# Reading a minibinder's interface with 4-hydroxybenzoyl-CoA thioesterase

The target is a bacterial 4-hydroxybenzoyl-CoA thioesterase.

Target sequence: MPTHTTRYRVIYGDTDQMGVVYYANYLRFFEMGRAAMFRHLGVSYREIEARGYVLPVSEAFCKYHASARYDDVILIETALDSGIRGGIKFNYTIHREADGVSLATGHTRHACITSEGRVVRPPQFLRELLVRKDGGGK

Starting binder, the first template: MTLWEALDAALDRFLRTGENVTVPYDDGDRSFVISVRPDPDDPDGTFSVRIRAKNEPPSYFYFR

Predicted starting complex, target first:
């Protein structure tokens, strides 16, 4: 099951007037994680879309454990769940780098939809990513 | 109102009241339910947000 860690430093634009990251922005951090993971595996969202597929979110879930603040460095760990049949699921954990505190955990579920609007199983080039362990062979 | 603004509003309402929030979001093209709930098993007051498509018609494209 592929995993990827994205390192991100929180900016003022992520935070409210009290310097605390808006809770909604954790879903944006999830997006950063899955986009970076796909790029790391050699298949960007742009390439997926160019091949005639979109992966809209059908469910997003985030459980909040502690707050991130301006200038924290967060580690966004993204895992691609290989056990899903009718779409793609990502699992996320977010920690603060400086002290290791868990900030948030969650998941997103995605449908796979063709340019004509049909819900389909993920095509083989995406399904092959679901079974990789370490990003390749020799 | 965007989905992100609706989500922010639901979270703000939960944080002000401490009560479960469940609200629909529909912009004519997409339909979701937003819920914010406390975790009753965590005394430190953890909470969660869930956004789920109400009906998963094939036309939901823009929340990646």
């Amino acid at each position: 099951m592929p995993t990827h860690t994205t390192r991100y430093r929180v900016i003022y634009g992520d935070t409210d007037q009290m310097g605390v990251v808006y809770y909604a922005n954790y879903l944006r951090f999830f997006e950063m994680g899955r986009a970076a993971m796909f790029r790391h595996l050699g298949v960007s969202y742009r390439e997926i879309e160019a091949r005639g597929y979109v992966l809209p979110v059908s469910e997003a879930f985030c459980k909040y454990h502690a707050s991130a603040r301006y200038d924290d460095v967060i580690l966004i760990e993204t895992a691609l769940d290989s056990g899903i049949r009718g779409g793609i699921k990502f699992n996320y954990t977010i920690h603060r780098e400086a002290d290791g505190v868990s900030l948030a955990t969650g998941h997103t579920r995605h449908a796979c939809i063709t340019s004509e609007g049909r819900v389909v199983r993920p095509p083989q080039f995406l399904r092959e990513l679901l079974v990789r362990k370490d990003g390749g062979g020799k | 109102m965007t989905l992100w603004e609706a989500l922010d509003a639901a979270l703000d309402r939960f944080l002000r009241t401490g009560e479960n929030v469940t609200v629909p979001y529909d912009d004519g093209d997409r339909s979701f339910v937003i819920s914010v709930r406390p975790d009753p098993d965590d005394p430190d007051g953890t909470f969660s947000v869930r956004i789920r498509a109400k009906n998963e018609p094939p036309s939901y494209f823009y929340f990646r």

All structures and outcomes here are computed predictions, and none comes from an experiment.

## The binder's edge strand and tail

Binder Leu15 rests on target Tyr23, binder Arg50 touches target Phe61 and salt-bridges Glu59, and binder Ile51 pairs backbones with target Ala60. Would you expect p.Leu15Arg, p.Arg50Trp and p.Ile51Met to loosen the hold?

Prediction: Yes, greatly. Binder Trp50 reaches target His107, but the salt bridge goes, as does another between binder Arg64 and target Glu49. Lost charge pairing may contribute, though no swap is tested alone.

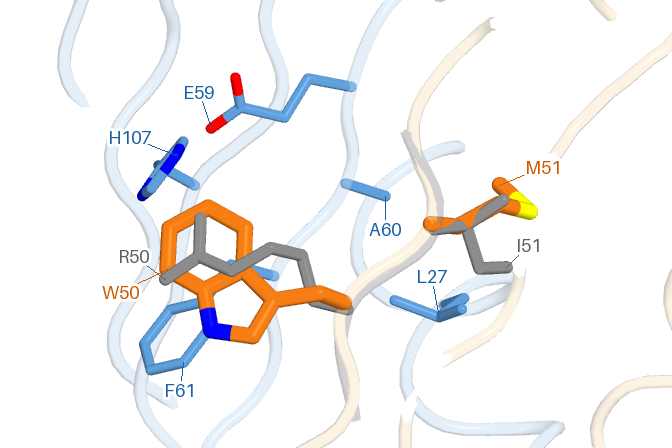
Swaps p.Arg50Trp and p.Ile51Met, with old side chains gray, new ones orange, and target residues including Glu59, Phe61 and His107 blue. In every panel, a dashed line is a polar contact in that particular model; the text goes by what most predictions agree on, which may be fewer bonds.

In the tail, binder Phe63 touches target Val57 and Ala60, while binder Arg64 bonds to target Arg34 and Glu49. Does the p.Phe63Leu, p.Arg64Tyr mutant bind more tightly than the template?

Prediction: No, about as tightly. Binder Leu63 keeps target Val57, and binder Tyr64 lies against target Glu31, hydrogen-bonding through its backbone. These contacts may offset the losses.

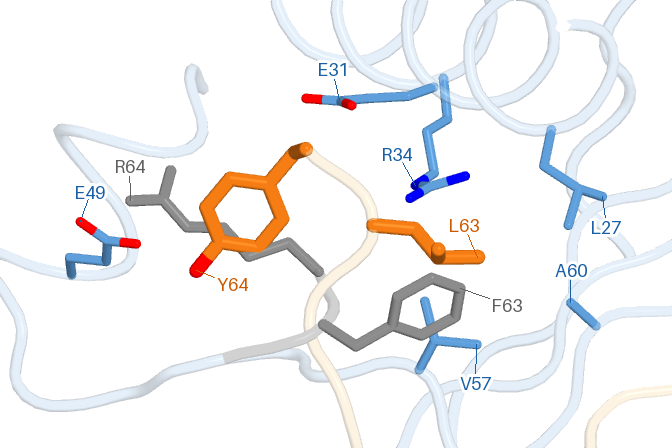
Swaps p.Arg64Tyr and p.Phe63Leu near target Glu31, Glu49 and Val57, with the old binder overlaid on the new pose.

Binder Pro58 grazes target Val119, just ahead of those tail residues. Relative to the template, is the p.Pro58Lys, p.Phe63Leu, p.Arg64His mutant tighter or looser?

Prediction: Neither; affinity is about level. None of the new residues keeps a lasting contact, suggesting that the original contacts here contribute little.

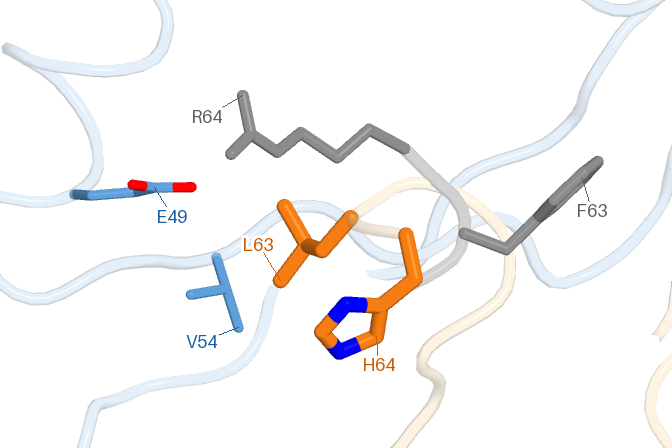
Swaps p.Arg64His and p.Phe63Leu with target Glu49 and Val54, the old binder overlaid on the new pose.

## The binder's helix and its neighbors

Binder Leu7 and Leu11 cover target Ala24, the latter also meeting target Tyr23. Binder Val49 pairs backbones with target Cys62 and touches it and Tyr64. Would you expect p.Leu7Gly, p.Leu11Met and p.Val49Gly to loosen the hold?

Prediction: Yes, greatly. No reliable bound arrangement emerges. Glycine removes nonpolar bulk and frees the backbone, so it may destabilize both helix and strand.

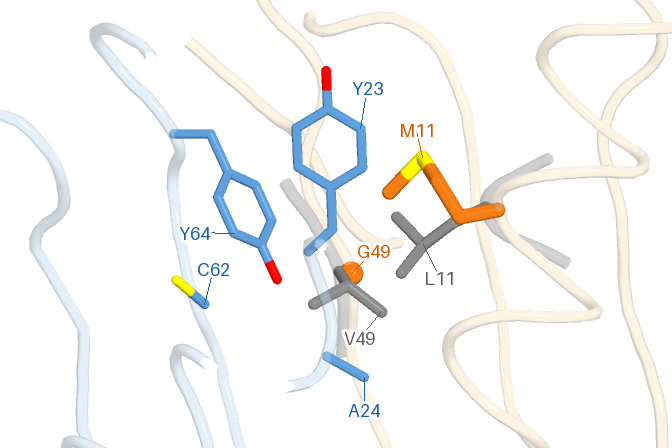
Swaps p.Val49Gly and p.Leu11Met with target Tyr23, Ala24, Cys62 and Tyr64.

Binder Asp8 only brushes target Ala24, and binder Phe63 lies against target Val57 and Ala60. Does the p.Asp8Gln, p.Phe63Leu mutant bind more tightly than the template?

Prediction: Yes, more tightly, and it becomes the template. Binder Gln8 meets target Tyr22 and Ala24, hydrogen-bonding to the latter's backbone. Binder Leu7 gains target Leu27, and binder Leu63 keeps target Val57. The longer, neutral glutamine can donate a hydrogen bond, which plausibly helps, but the gain belongs to the pair.

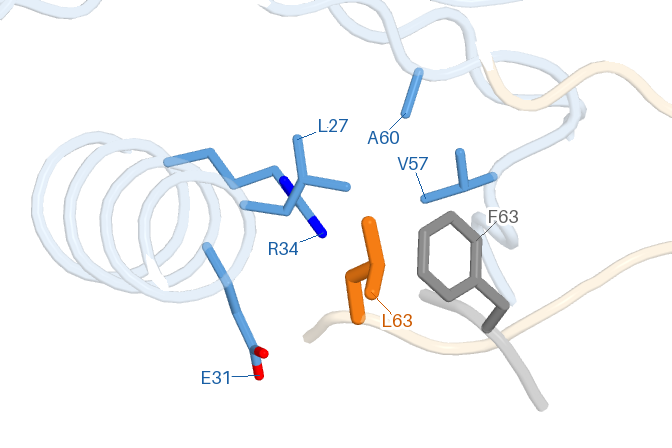
Swap p.Phe63Leu near target Val57 and Ala60, with the old binder overlaid on the new pose.

## The patch around target Tyr23 and Tyr64

Binder Phe47 nestles against target Tyr23 and Tyr64, binder Arg50 pairs with target Glu59, and binder Tyr62 touches target Pro56. Is the p.Phe47Val, p.Arg50His, p.Tyr62Ser mutant tighter or looser than the template?

Prediction: Much looser, with no dependable placement. Removing two aromatic rings and a positive charge probably strips away too much support.

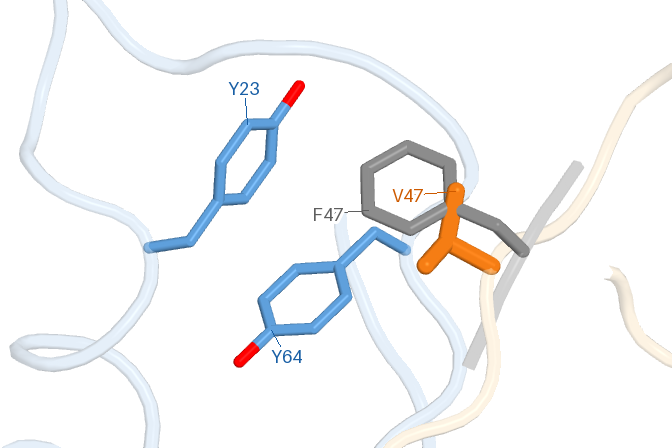
Swap p.Phe47Val with target Tyr23 and Tyr64.

Binder Leu11 and Phe47 both touch these target tyrosines, and binder Val49 touches target Cys62 and Tyr64. Would you expect p.Leu11Tyr, p.Phe47Tyr and p.Val49Ala to loosen the hold?

Prediction: Yes, greatly, and the binding geometry is uncertain. Two added tyrosines may crowd the patch or bury hydroxyl groups; the alanine's effect cannot be separated.

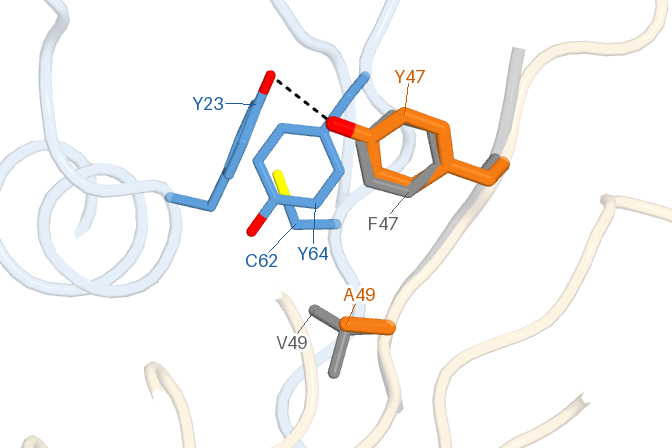
Swaps p.Phe47Tyr and p.Val49Ala with target Tyr23, Cys62 and Tyr64.

Binder Asp39 salt-bridges target Lys63, binder Phe47 occupies the tyrosine patch, and binder Tyr60 has no regular partner. Does the p.Asp39Glu, p.Phe47Glu, p.Tyr60Ile mutant bind more tightly than the template?

Prediction: No, far less tightly. Its contacts cannot be assigned reliably, but a carboxylate probably suits the aromatic patch poorly because it is costly to pull out of water.

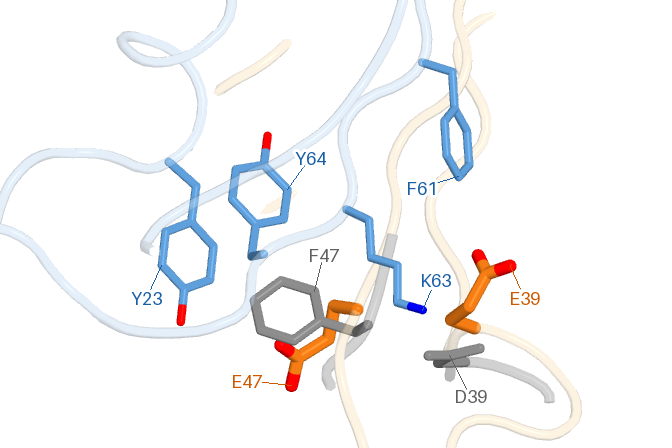
Swaps p.Phe47Glu and p.Asp39Glu with target Tyr23, Lys63 and Tyr64.

Binder Phe47 also pairs backbones with target Tyr64, as binder Ala53 does with target Ser58. Relative to the template, is the p.Phe47Gln, p.Ala53Leu mutant tighter or looser?

Prediction: Much looser, without a trustworthy pose. Every mutant replacing binder Phe47 fares badly, suggesting that its nonpolar ring matters, although each carries other swaps.

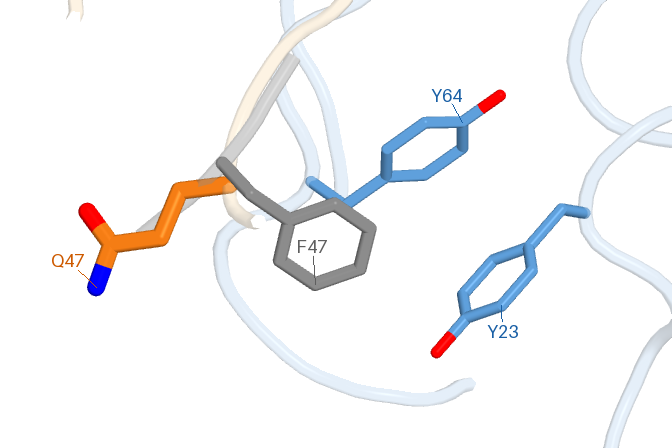
Swap p.Phe47Gln with target Tyr23 and Tyr64.

## The target helix and adjoining strand

Binder Trp4 leans on target Leu27 and Arg28, binder Pro58 lacks a stable contact, and binder Arg64's backbone bonds to target Glu31. Would you expect p.Trp4Asp, p.Pro58Phe and p.Arg64Lys to loosen the hold?

Prediction: Yes, it loosens. Binder Asp4 salt-bridges target Arg28 but leaves Leu27, and binder Leu11 loses target Ala24. Binder Phe58 finds no partner, and Lys64 only skims target Glu31. The new bridge apparently cannot repay the lost packing.

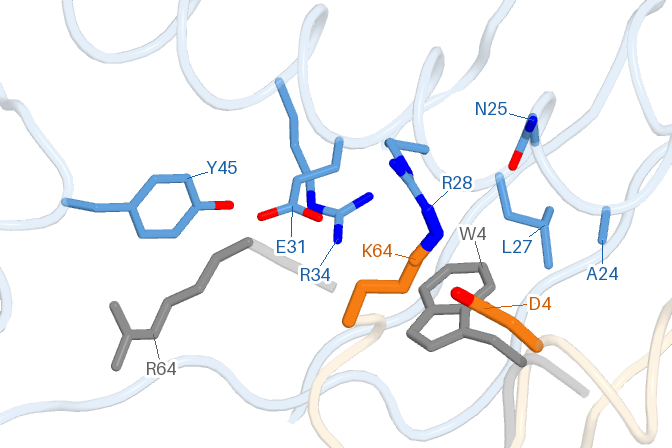
Swaps p.Trp4Asp and p.Arg64Lys with target Leu27, Arg28 and Glu31.

Binder Leu7 contacts target Ala24 and Leu27, and binder Leu63 contacts target Val57. Does the p.Leu7Phe, p.Leu63Tyr mutant bind more tightly than the template?

Prediction: No, far less tightly. Binder Phe7 keeps both partners, while Tyr63 disengages. That small loss does not readily explain so large a drop.

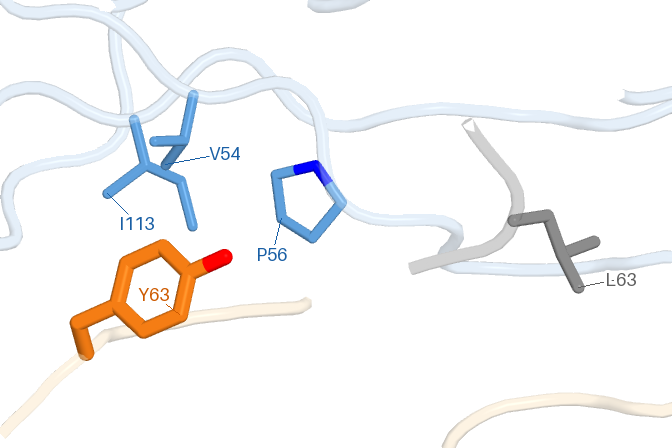
Swap p.Leu63Tyr with target Val54, Pro56 and Ile113, the old binder overlaid on the new pose.

Binder Gln8 engages target Tyr22 and Ala24, while binder Leu15 and Leu63 touch target Tyr23 and Val57, respectively. Is the p.Gln8Leu, p.Leu15Trp, p.Leu63Tyr mutant tighter or looser than the template?

Prediction: Much looser. Both new rings keep the old partners, but binder Leu8 loses target Tyr22 and the hydrogen bond to Ala24, and binder Val49 stops packing against target Cys62. The missing polar anchor may contribute, as may the tyrosine shared with the previous mutant.

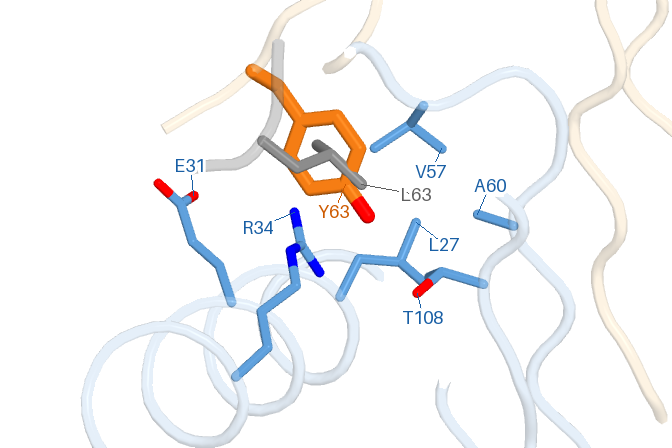
Swap p.Leu63Tyr with target Leu27, Glu31 and Val57.

Binder Leu7 sits against target Ala24 and Leu27, and binder Val49 against target Cys62 and Tyr64. Would you expect p.Leu7Pro and p.Val49Phe to loosen the hold?

Prediction: Yes, greatly, and no convincing complex forms. Proline probably disrupts the helix, while phenylalanine may be too bulky beside the paired strands.

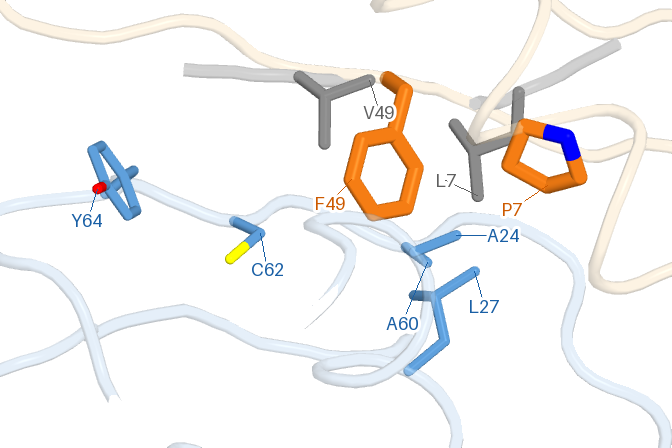
Swaps p.Val49Phe and p.Leu7Pro with target Ala24, Leu27, Cys62 and Tyr64.

Binder Leu7 meets target Ala24 and Leu27; one turn along, binder Leu11 spans target Tyr23, Ala24 and Tyr64. Does the p.Leu7Phe, p.Leu11Val mutant bind more tightly than the template?

Prediction: No, about as tightly, so the template stays. Binder Phe7 adds target Tyr23, the only partner binder Val11 retains, and binder Gln8 loses target Ala24. A larger residue beside a smaller one may balance the packing.

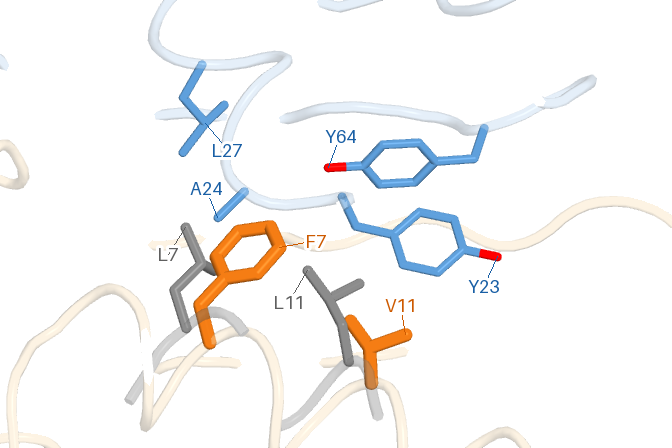
Swaps p.Leu7Phe and p.Leu11Val with target Tyr23, Ala24, Leu27 and Tyr64.

Binder Leu11 has those same partners, and binder Tyr62 rests on target Pro56. Relative to the template, is the p.Leu11Met, p.Tyr62Phe mutant tighter or looser?

Prediction: Much looser. Binder Met11 keeps its partners, Phe62 shifts to target Val57, and binder Gln8 loses packing against target Ala24. Other contacts appear, including a salt bridge from binder Asp41 to target Lys63, so the contacts leave the drop unexplained.

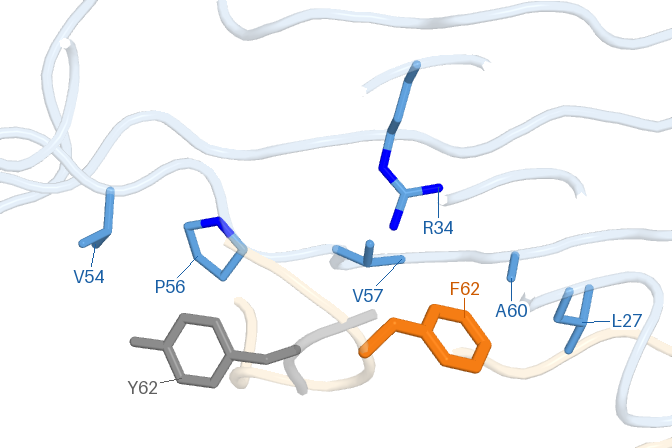
Swap p.Tyr62Phe with target Val54, Pro56 and Val57.

Binder Trp4 covers target Leu27 and Arg28, while binder Phe32 scarcely reaches target Val57. Would you expect p.Trp4Asn and p.Phe32Asn to loosen the hold?

Prediction: Yes, greatly. Binder Asn4 touches only target Ala24, which binder Gln8 loses, and binder Leu7 leaves target Leu27. Small polar replacements may weaken both the helix's seating and the binder's own core.

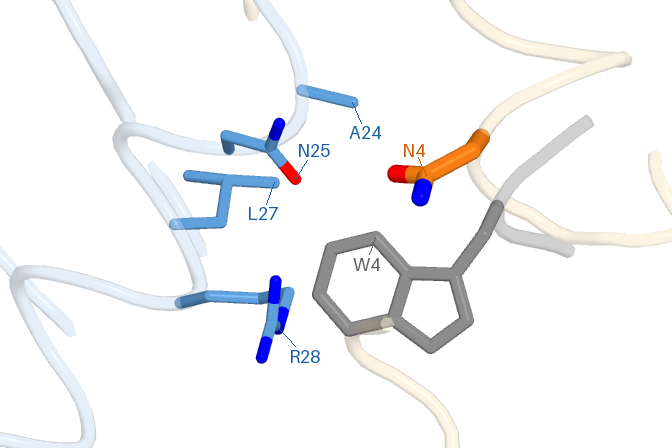
Swap p.Trp4Asn with target Ala24, Leu27 and Arg28.

Binder Trp4 again covers target Leu27 and Arg28, binder Asp26 has no consistent partner, and binder Val49 touches target Cys62 and Tyr64. Does the p.Trp4Leu, p.Asp26Arg, p.Val49Ala mutant bind more tightly than the template?

Prediction: Yes, more tightly, and all three swaps enter the template. Binder Leu4 keeps both partners, Arg26 remains unengaged, and Ala49 retains only the backbone bond to target Cys62. Binder Leu63 gains target Leu27 and Glu31. Smaller nonpolar residues may let the tail settle closer, though no single swap can take credit.

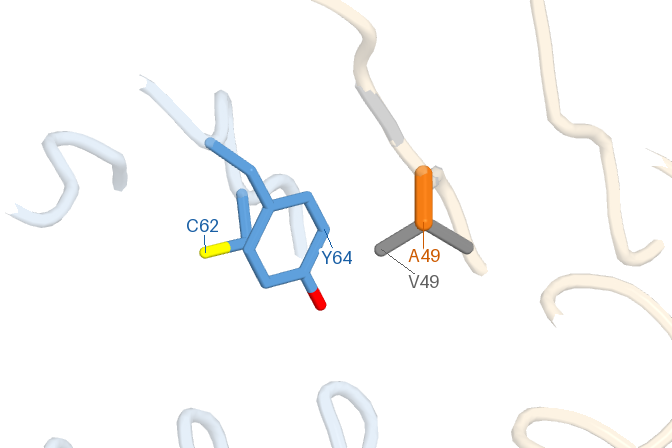
Swap p.Val49Ala with target Cys62 and Tyr64.

## The binder's tail near target Pro56

Binder Tyr60 now touches target Pro56, Ser58, Ala111 and Ile113, binder Tyr62 meets target Val54 and Pro56, and binder Leu7 retains target Ala24 and Leu27. Is the p.Leu7Glu, p.Tyr60Leu, p.Tyr62Phe mutant tighter or looser than the template?

Prediction: Much looser, with its position unresolved. Charge on the helix's nonpolar face and the loss of a well-packed ring are both plausible causes.

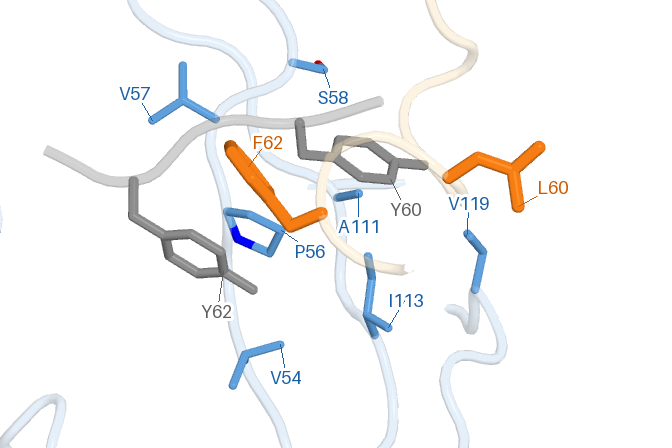
Swaps p.Tyr60Leu and p.Tyr62Phe near target Pro56, Ser58 and Ile113, with the mutant overlaid on the template's pose.

Binder Tyr62 lies on target Val54 and Pro56, while binder Arg64 touches target Glu31 and Tyr45 and salt-bridges Glu49. Would you expect p.Tyr62His and p.Arg64Asn to loosen the hold?

Prediction: No, the hold is about unchanged, and the template stays. Binder His62 disengages, while Asn64 hydrogen-bonds to target Glu31 through both backbone and side chain, perhaps compensating for the lost contacts.

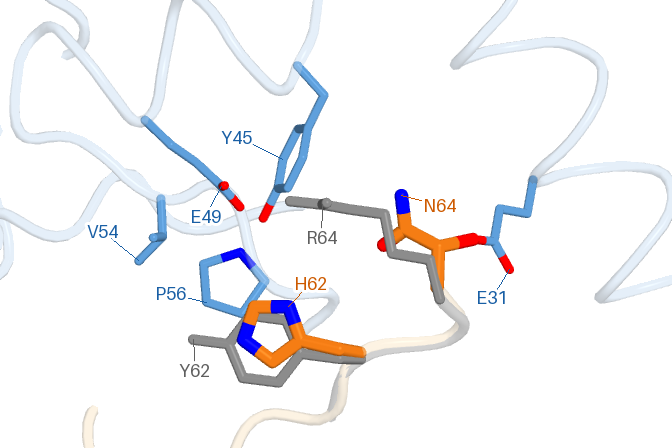
Swaps p.Arg64Asn and p.Tyr62His with target Glu31, Glu49, Val54 and Pro56.

## The whole interface

The best design carries p.Trp4Leu, p.Asp8Gln, p.Asp26Arg, p.Val49Ala and p.Phe63Leu, and is predicted to bind far more tightly than the start.

Final binder: MTLLEALQAALDRFLRTGENVTVPYRDGDRSFVISVRPDPDDPDGTFSARIRAKNEPPSYFYLR

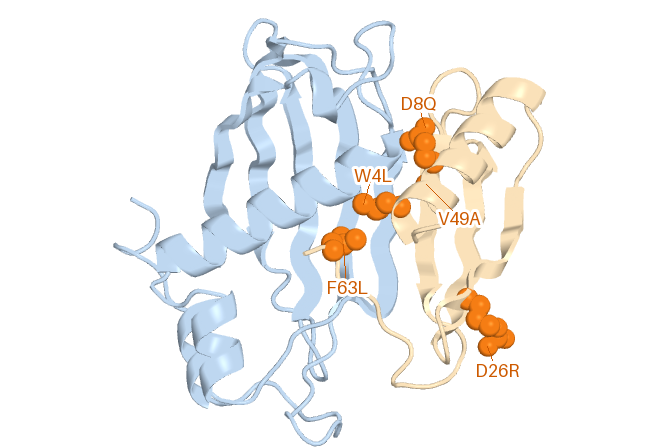
The final complex, with the target pale blue, the binder pale orange and side chains that differ from the start as orange spheres.

The predictions favor a binder strand whose positions 47, 49, 51 and 53 pair backbones with target Tyr64, Cys62, Ala60 and Ser58. They favor phenylalanine at binder position 47 and alanine or valine at 49, with binder Arg50 and Arg52 facing target Glu59 and binder Asp39 facing target Lys63.

On the binder's helix, they favor leucines at 4, 7, 11 and 15 against target Tyr23, Ala24, Leu27 and Arg28, plus glutamine at 8 to bond with the target backbone. In the binder's tail, Tyr60 and Leu63 supply packing, while position 64 tolerates several side chains.

Because the swaps come in groups, the warnings are inferences. In the binder, the predictions argue against replacing Phe47 or Arg50, small polar residues at 4, glycine, proline or glutamate at 7, glycine or a bulky ring at 49, phenylalanine at 62, and tyrosine at 63.